# Mutating a minibinder against a Fic-like C-terminal domain

The surface this binder covers runs from the target's N-terminal segment, across the end of a central helix and a short strand, to a proline-containing loop and the C-terminal helix. It mixes nonpolar patches with acidic side chains. The target is a gammaproteobacterial protein, or possibly one domain of it, named Filamentation induced by cAMP protein Fic-like C-terminal domain-containing protein.

Target sequence: MILRALEQSLTPQVTPQVTPQVGELLAALKGEMSREAIQGALQLQDRKSFRERYLQPALNAGWIEMTLPDKPNSRLQKYRLTAEGAALRRQQ

Starting minibinder, 89 residues: HSERERIARIYRYIARIAERLFRESGVSEKDYRVTINYFKFPGKEPYWPIVLNMPAKYKKIGKRVAKEIVRRVEKKFGVKAKGRYYFIQ

Predicted complex (target, then binder):
């Protein structure tokens, strides 16, 4: 999702909608999981599609977060639900 | 004014402040993303998650901007906000 700071046409959502793909990611995420572990749990082989349709949207919406946000390329990088993501999953 | 109009007003304020702070810090519009949400879940205090994404070379700026956005919006509107960020190479 690309947000332009000066665009007046954007309407904020009360508790934003989640795509089926992101919903599947939120349901599959247990504790802290590496990118590979999440992708494997979802049984997805296409790394680009997983990043574009699952991982990136969940990060941008604030449903999940990196455990090492300062080191985006770390091999130790893992992902976990934010408080927002956990609340959204419970509402589903 | 309706709750919807108040939400829109706060959203526009956050967007305007974020753009101004990044511009003042020398970060080009092409180098950052700001996602502004308003979460209202049953039984929970509503609040504003604000997620910043930018190259890691700007991480100090990004962290400072996140804190300043939260401070300003909470002060101006009396709302609860949360700054989050993640970086890319």

All structures and binding effects here are computed, with nothing measured experimentally.

At the start, the binder's first helix lies against target L10 and P12, and its first strand runs past target V14, T15 and N60. Its third strand meets target L59, E65, M66 and E84, while its second helix and nearby loops face the target loop from P69 to N73. Each candidate is built on, and compared with, the baseline, meaning the best design so far.

## R12A

R12A is predicted to be harmless but no improvement, so the baseline stays. Neither arginine nor alanine at this first-helix position holds a lasting contact with the target. A backbone hydrogen bond from binder K40 to target T15 disappears without evident cost.

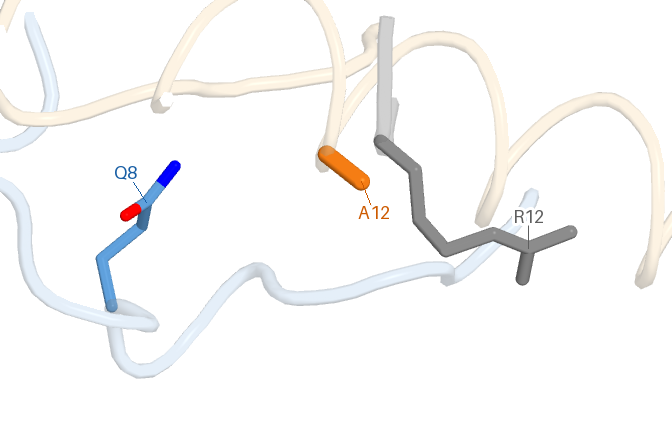
Binder R12A near target Q8, with the old side chain gray, the new one orange and the target blue. Throughout, dashed lines are the polar contacts of just the one model drawn; the discussion ignores those that don't recur across predictions.

## Y11F

Y11F leaves predicted affinity about level and is not kept. The tyrosine, on the first helix, rests against target L10 and P12. Without the hydroxyl, the pose changes and the ring meets target L6, apparently an even trade between nonpolar contacts.

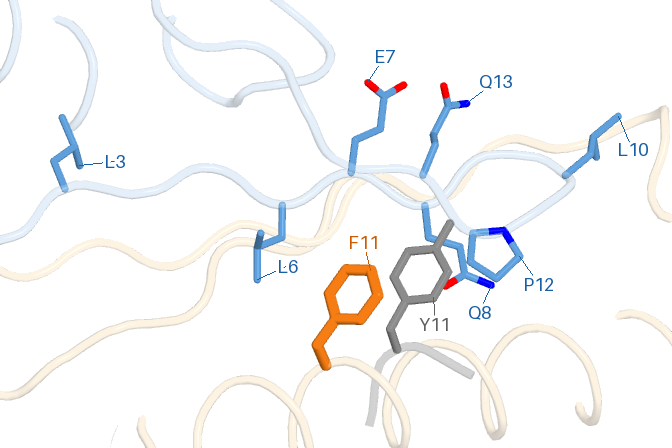
Binder Y11F among target residues including L6, L10 and P12.

## R33P

The calculation strongly disfavors R33P, and it is dropped. The first-strand arginine lies against target M1, whereas the proline variant cannot be placed reliably. Proline lacks an amide hydrogen and restricts the backbone, so it may disrupt the strand itself.

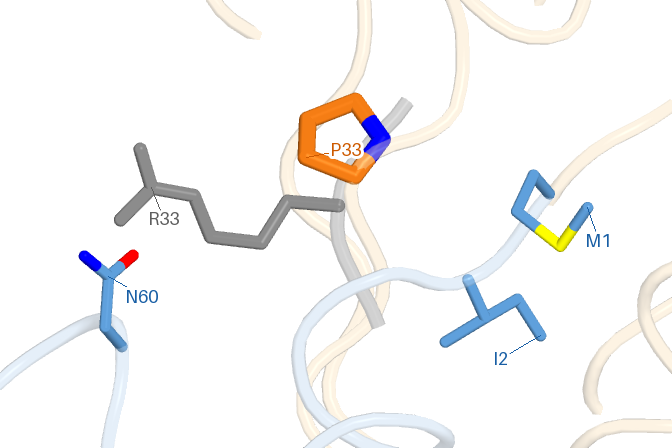
Binder R33P with target M1, I2 and N60.

## N37Y

N37Y is predicted to be tolerated, without displacing the baseline. The first-strand asparagine only grazes target P16 and A61; tyrosine leans on target P16 and W63 and hydrogen-bonds to the A61 backbone. The binder moves and gains contacts through its F39 and V51, but target N60 loses its contact with binder T35 and its hydrogen bond with binder Y86. Gains and losses seem to cancel.

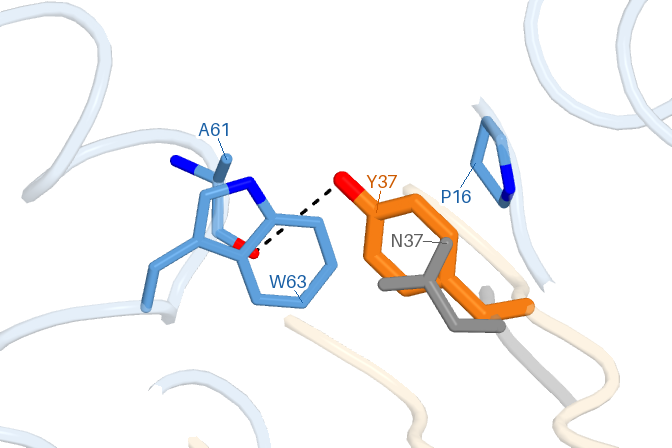
Binder N37Y beside target P16, A61 and W63.

## Y38F/R84W

Y38F/R84W is predicted to be very damaging and is discarded. In the baseline, binder Y38 on the first strand touches target V14 and pairs its backbone with target T15. Binder R84, on the third strand, forms salt bridges with target E65 and E84 and lies against T82. The variant has no dependable pose. Tryptophan cannot replace that charge pairing, but either mutation could be responsible.

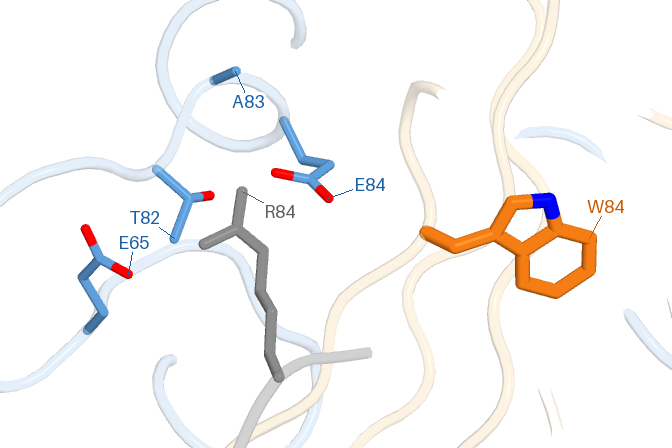
Binder R84W, laid onto the earlier pose, with target E65, T82, A83 and E84.

## Y11A/F41L

With Y11A/F41L, predicted affinity increases, and this becomes the baseline. Binder position 11 exchanges target L10 and P12 for L6. In a binder loop, L41 keeps target A87 but gives up L88 and Q91. The pose adjusts, and binder I7, Y38 and F39 lose target P12, V14 and W63, respectively. Smaller side chains may let the binder settle better, though the contacts neither explain the gain nor assign it to one mutation.

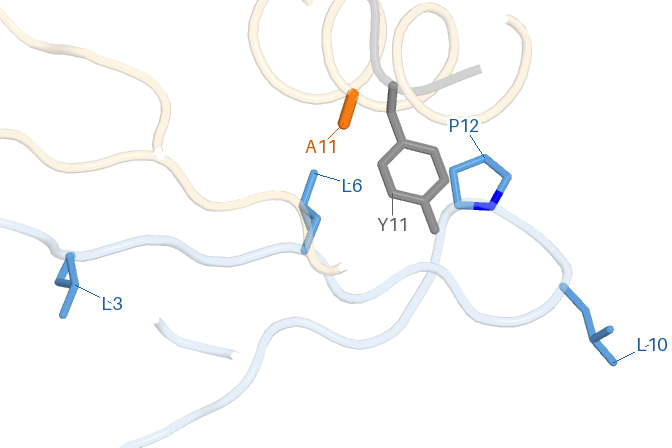
Binder Y11A with target L3, L6, L10 and P12.

## R84Y

Predicted affinity decreases with R84Y, so arginine stays. Tyrosine still reaches target E65 and T82, but the salt bridges to target E65 and E84 are gone. In the altered pose, binder Y38 gains backbone hydrogen bonds with target Q13 and T15, which apparently fail to repay the lost charge.

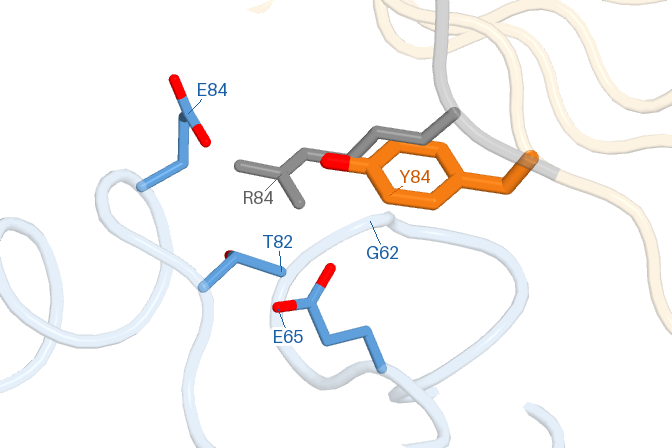
Binder R84Y facing target G62, E65, T82 and E84.

## I36V

I36V is neutral in the calculation and is not carried forward. The first-strand isoleucine touches target L6, while valine, a carbon shorter, keeps no persistent contact. That nonpolar touch seems to contribute little.

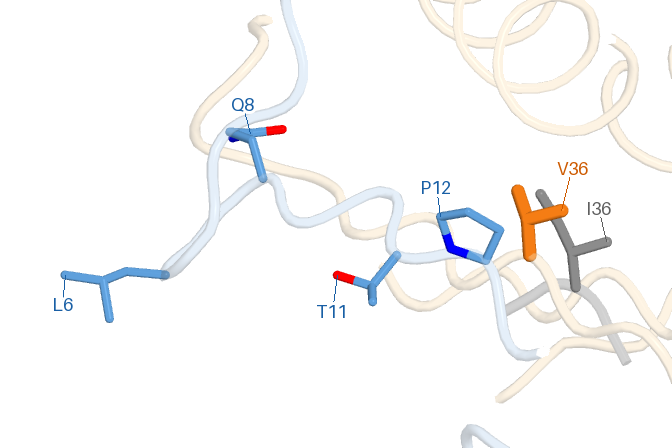
Binder I36V near target L6, Q8, T11 and P12.

## R84I

R84I is predicted to be severely harmful and is rejected. Arginine's pairing with target E65 and E84 gives way to a complex with no well-defined arrangement. A short, branched hydrocarbon offers these carboxylates neither charge nor hydrogen bonds, which probably accounts for the loss.

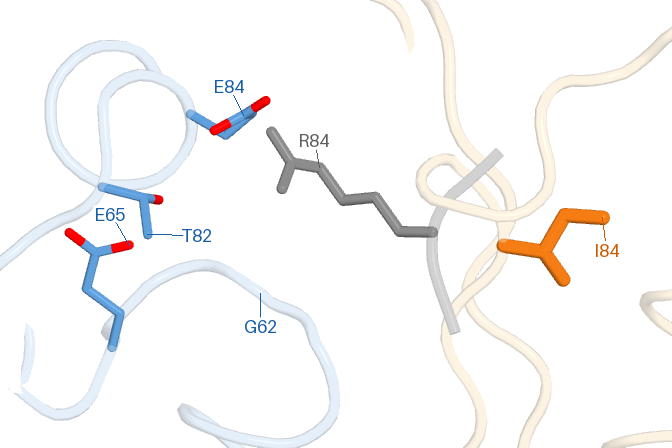
Binder R84I with target G62, E65, T82 and E84.

## R4Y/R84Y

R4Y/R84Y is disfavored by the calculation, leaving the baseline in place. Binder R4, on the first helix, has no stable target contact to lose, while binder R84 again surrenders its salt bridges, and the placement becomes uncertain. R84Y alone is already unfavorable, and R4Y does not rescue it.

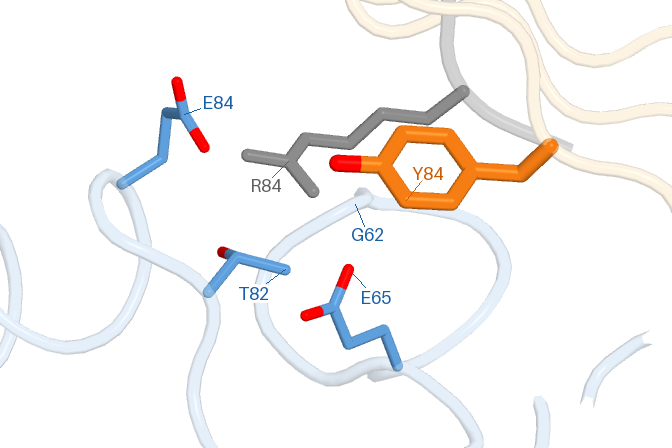
The binder's R84Y mutation beside target G62, E65, T82 and E84.

## Y85R

Y85R is predicted to be advantageous and joins the baseline. The third-strand tyrosine only brushes target P69 and D70, whereas arginine forms a salt bridge with D70. As the binder repositions, its K59 meets target P72 and its K63 presses against target D70, though its Q89 leaves target N73. A complementary charge plausibly secures this target loop better than a loosely placed ring.

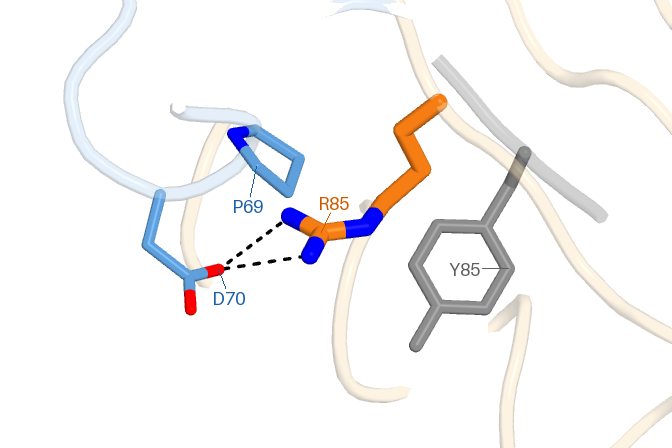
Binder Y85R next to target P69 and D70.

## R84L/Y86F

Predicted affinity decreases sharply for R84L/Y86F, which is set aside. Leucine removes the charge facing target E65 and E84. Binder Y86, also on the third strand, sits against target L59, N60 and M66 and hydrogen-bonds to N60; phenylalanine lacks its hydroxyl. No trustworthy pose emerges. Given the other replacements of binder R84, leucine could suffice to explain this, so the cost of Y86F is unknown.

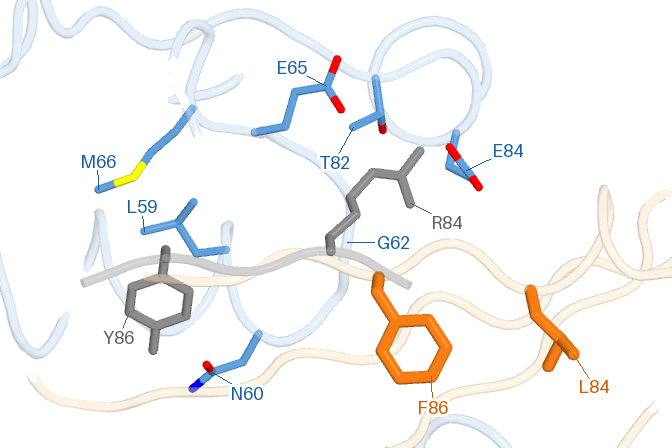
Binder R84L/Y86F, overlaid on the earlier pose, with target residues including N60, E65, M66 and E84.

## A56G/K59G

A56G/K59G is heavily disfavored by the calculation and goes no further. Binder A56, in a loop, and K59, on the second helix, both rest on target P72. With glycines, the binder finds no settled position. Lost nonpolar surface and a more flexible backbone are both plausible causes, and the mutations cannot be separated.

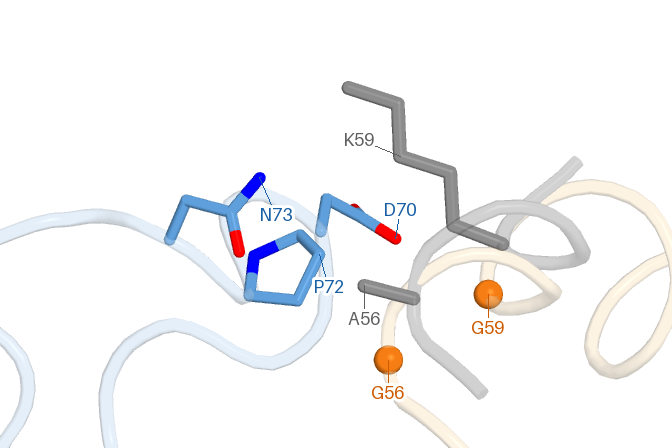
Binder A56G/K59G, placed on the earlier pose, near target D70, P72 and N73.

## N37Y/W48I

N37Y/W48I is predicted to be highly damaging, and the baseline holds. Binder N37 now hydrogen-bonds to the backbone of target N60 and touches A61, while binder W48, on the second strand, makes no regular target contact. The variant's docking is unresolved. The earlier tolerance of N37Y suggests W48 may support the binder's fold, but that result comes from a baseline in which N37 is less engaged.

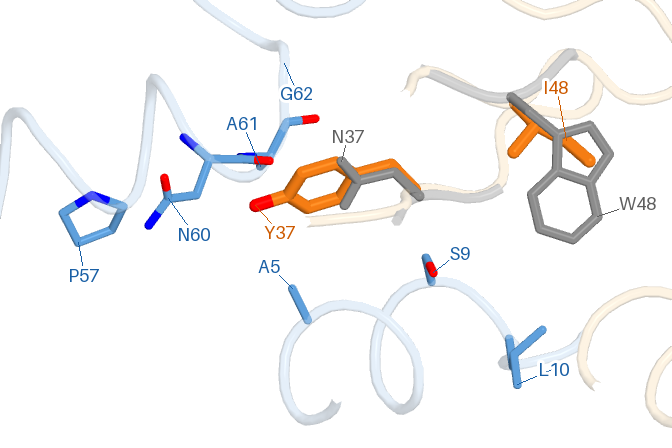
Binder N37Y/W48I, laid onto the earlier pose, with target residues including L10, N60 and A61.

## K40A

K40A causes a large decrease in predicted affinity and is not retained. This loop lysine merely skims target V14, yet the alanine variant has no reliable placement. The contacts do not explain the result.

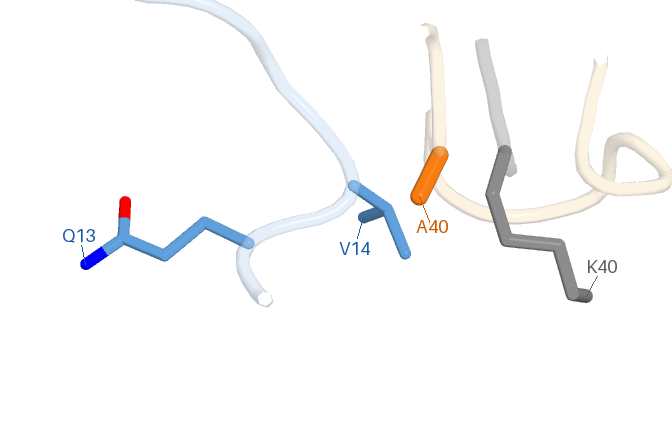
Binder K40A, superimposed on the earlier pose, beside target Q13 and V14.

## A8E/K59H

The calculation favors A8E/K59H, and both mutations enter the baseline. On the first helix, A8 has a faint contact with target L10, and glutamate has no consistent partner. Histidine rests on target P72 as lysine does, and a ring may suit proline's flat face. The pose also moves: binder T35 gains hydrogen bonds to target N60, and binder N37 switches its hydrogen bond from the target backbone at N60 to A61. Neither mutation can be credited alone.

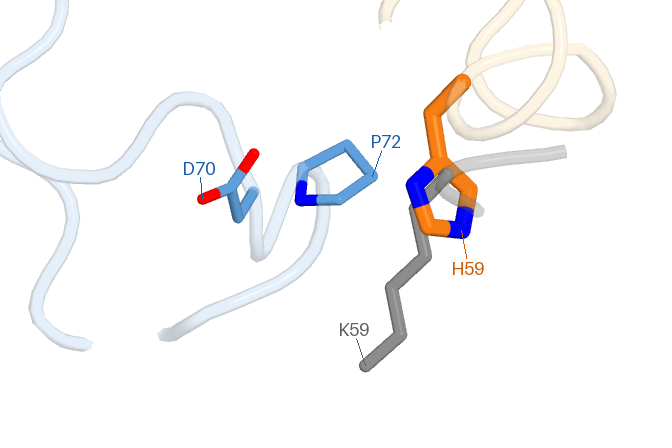
Binder K59H with target D70 and P72.

## Y38F

Y38F alone is predicted to be very harmful, so tyrosine remains. In this baseline it only grazes target I2 and L3, yet removing its hydroxyl leaves no convincing pose. Those slight contacts do not account for the loss. The result also cautions against blaming the earlier Y38F/R84W outcome wholly on tryptophan.

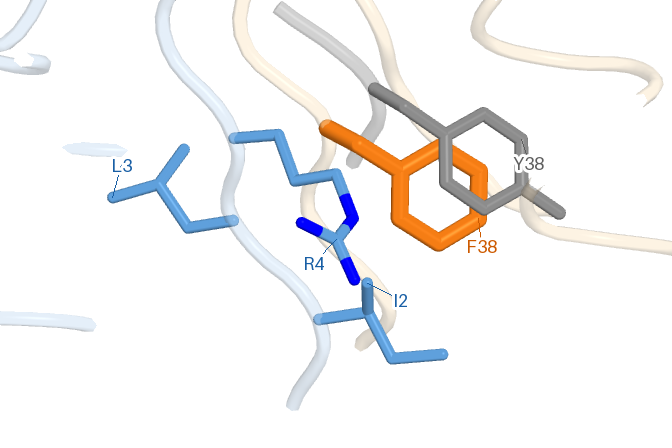
Binder Y38F, overlaid on the earlier pose, near target I2, L3 and R4.

## A15V/T35V

A15V/T35V lowers predicted affinity and is not adopted. First-helix A15 contacts target Q8, whereas valine, in a displaced pose, just reaches target I2. On the first strand, V35 still touches target N60 but lacks threonine's hydrogen bonds to it, and binder F39 loses target A87. Either the missing hydroxyl or the added bulk on the helix could matter.

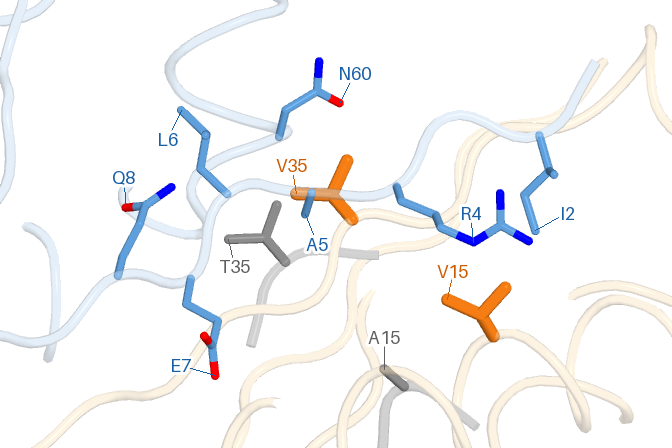
Binder A15V/T35V among target residues including I2, Q8 and N60.

## R33K

R33K is predicted to be helpful and becomes the baseline. Arginine lightly touches target Q8, Q13 and N60, and lysine is similarly peripheral, brushing Q8 and N60. Elsewhere, binder I88 gains a backbone hydrogen bond to target Q56. Binder N37 returns its hydrogen bond to the backbone of target N60 and again lies against A61, while binder T35 loses its hydrogen bonds. The benefit therefore looks indirect.

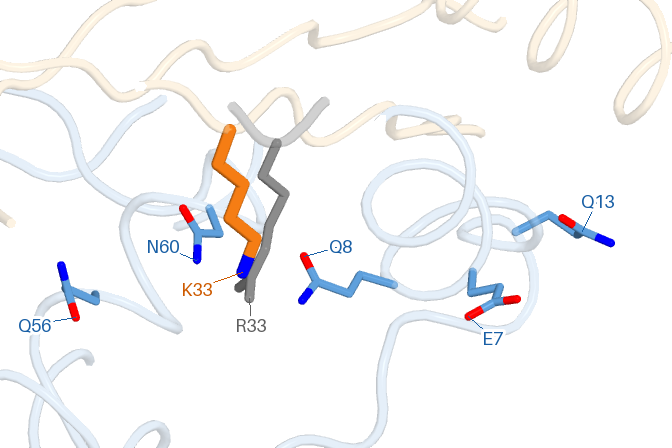
Binder R33K with target residues including Q8, Q13, Q56 and N60.

## The design with A8E/Y11A/R33K/F41L/K59H/Y85R

This combination is the best of the run. The calculation favors it strongly over the start and models its interface with confidence.

Final sequence: HSERERIERIARYIARIAERLFRESGVSEKDYKVTINYFKLPGKEPYWPIVLNMPAKYHKIGKRVAKEIVRRVEKKFGVKAKGRRYFIQ

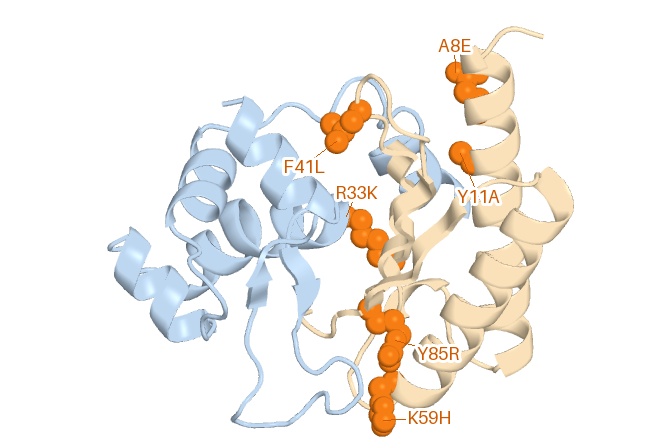
The whole final complex, with the target pale blue, the binder pale orange and side chains that differ from the start as orange spheres.

## What this target wants from a binder

The predictions most clearly favor positive charge opposite the target's acidic residues. Binder R84 bridges target E65 and E84, and every candidate replacing it with an aromatic or aliphatic residue fares worse. Arginine is also preferred to tyrosine at binder position 85, where it joins binder K63 in pairing with target D70.

Around those charges, the favored model uses nonpolar surface. Binder Y86, F87 and I88 gather around target M66, and binder A56, H59 and F87 cover target P72. Binder F39, L41, Y47 and P49 line the target's C-terminal helix. Polar groups complete the fit, with binder N37 and Y86 hydrogen-bonding to target N60 and binder Y47 to target E84. Most of these roles rest on modelled contacts or paired mutations, so they are less certain.

The predictions advise against proline at binder position 33, where lysine is preferred, against glycines at 56 and 59 together, and against A15V/T35V and N37Y/W48I. Binder positions 11, 12 and 36 accept the smaller side chains tried. Binder Y38 and K40, however, are best kept: a residue that scarcely meets the target can still matter greatly to predicted binding.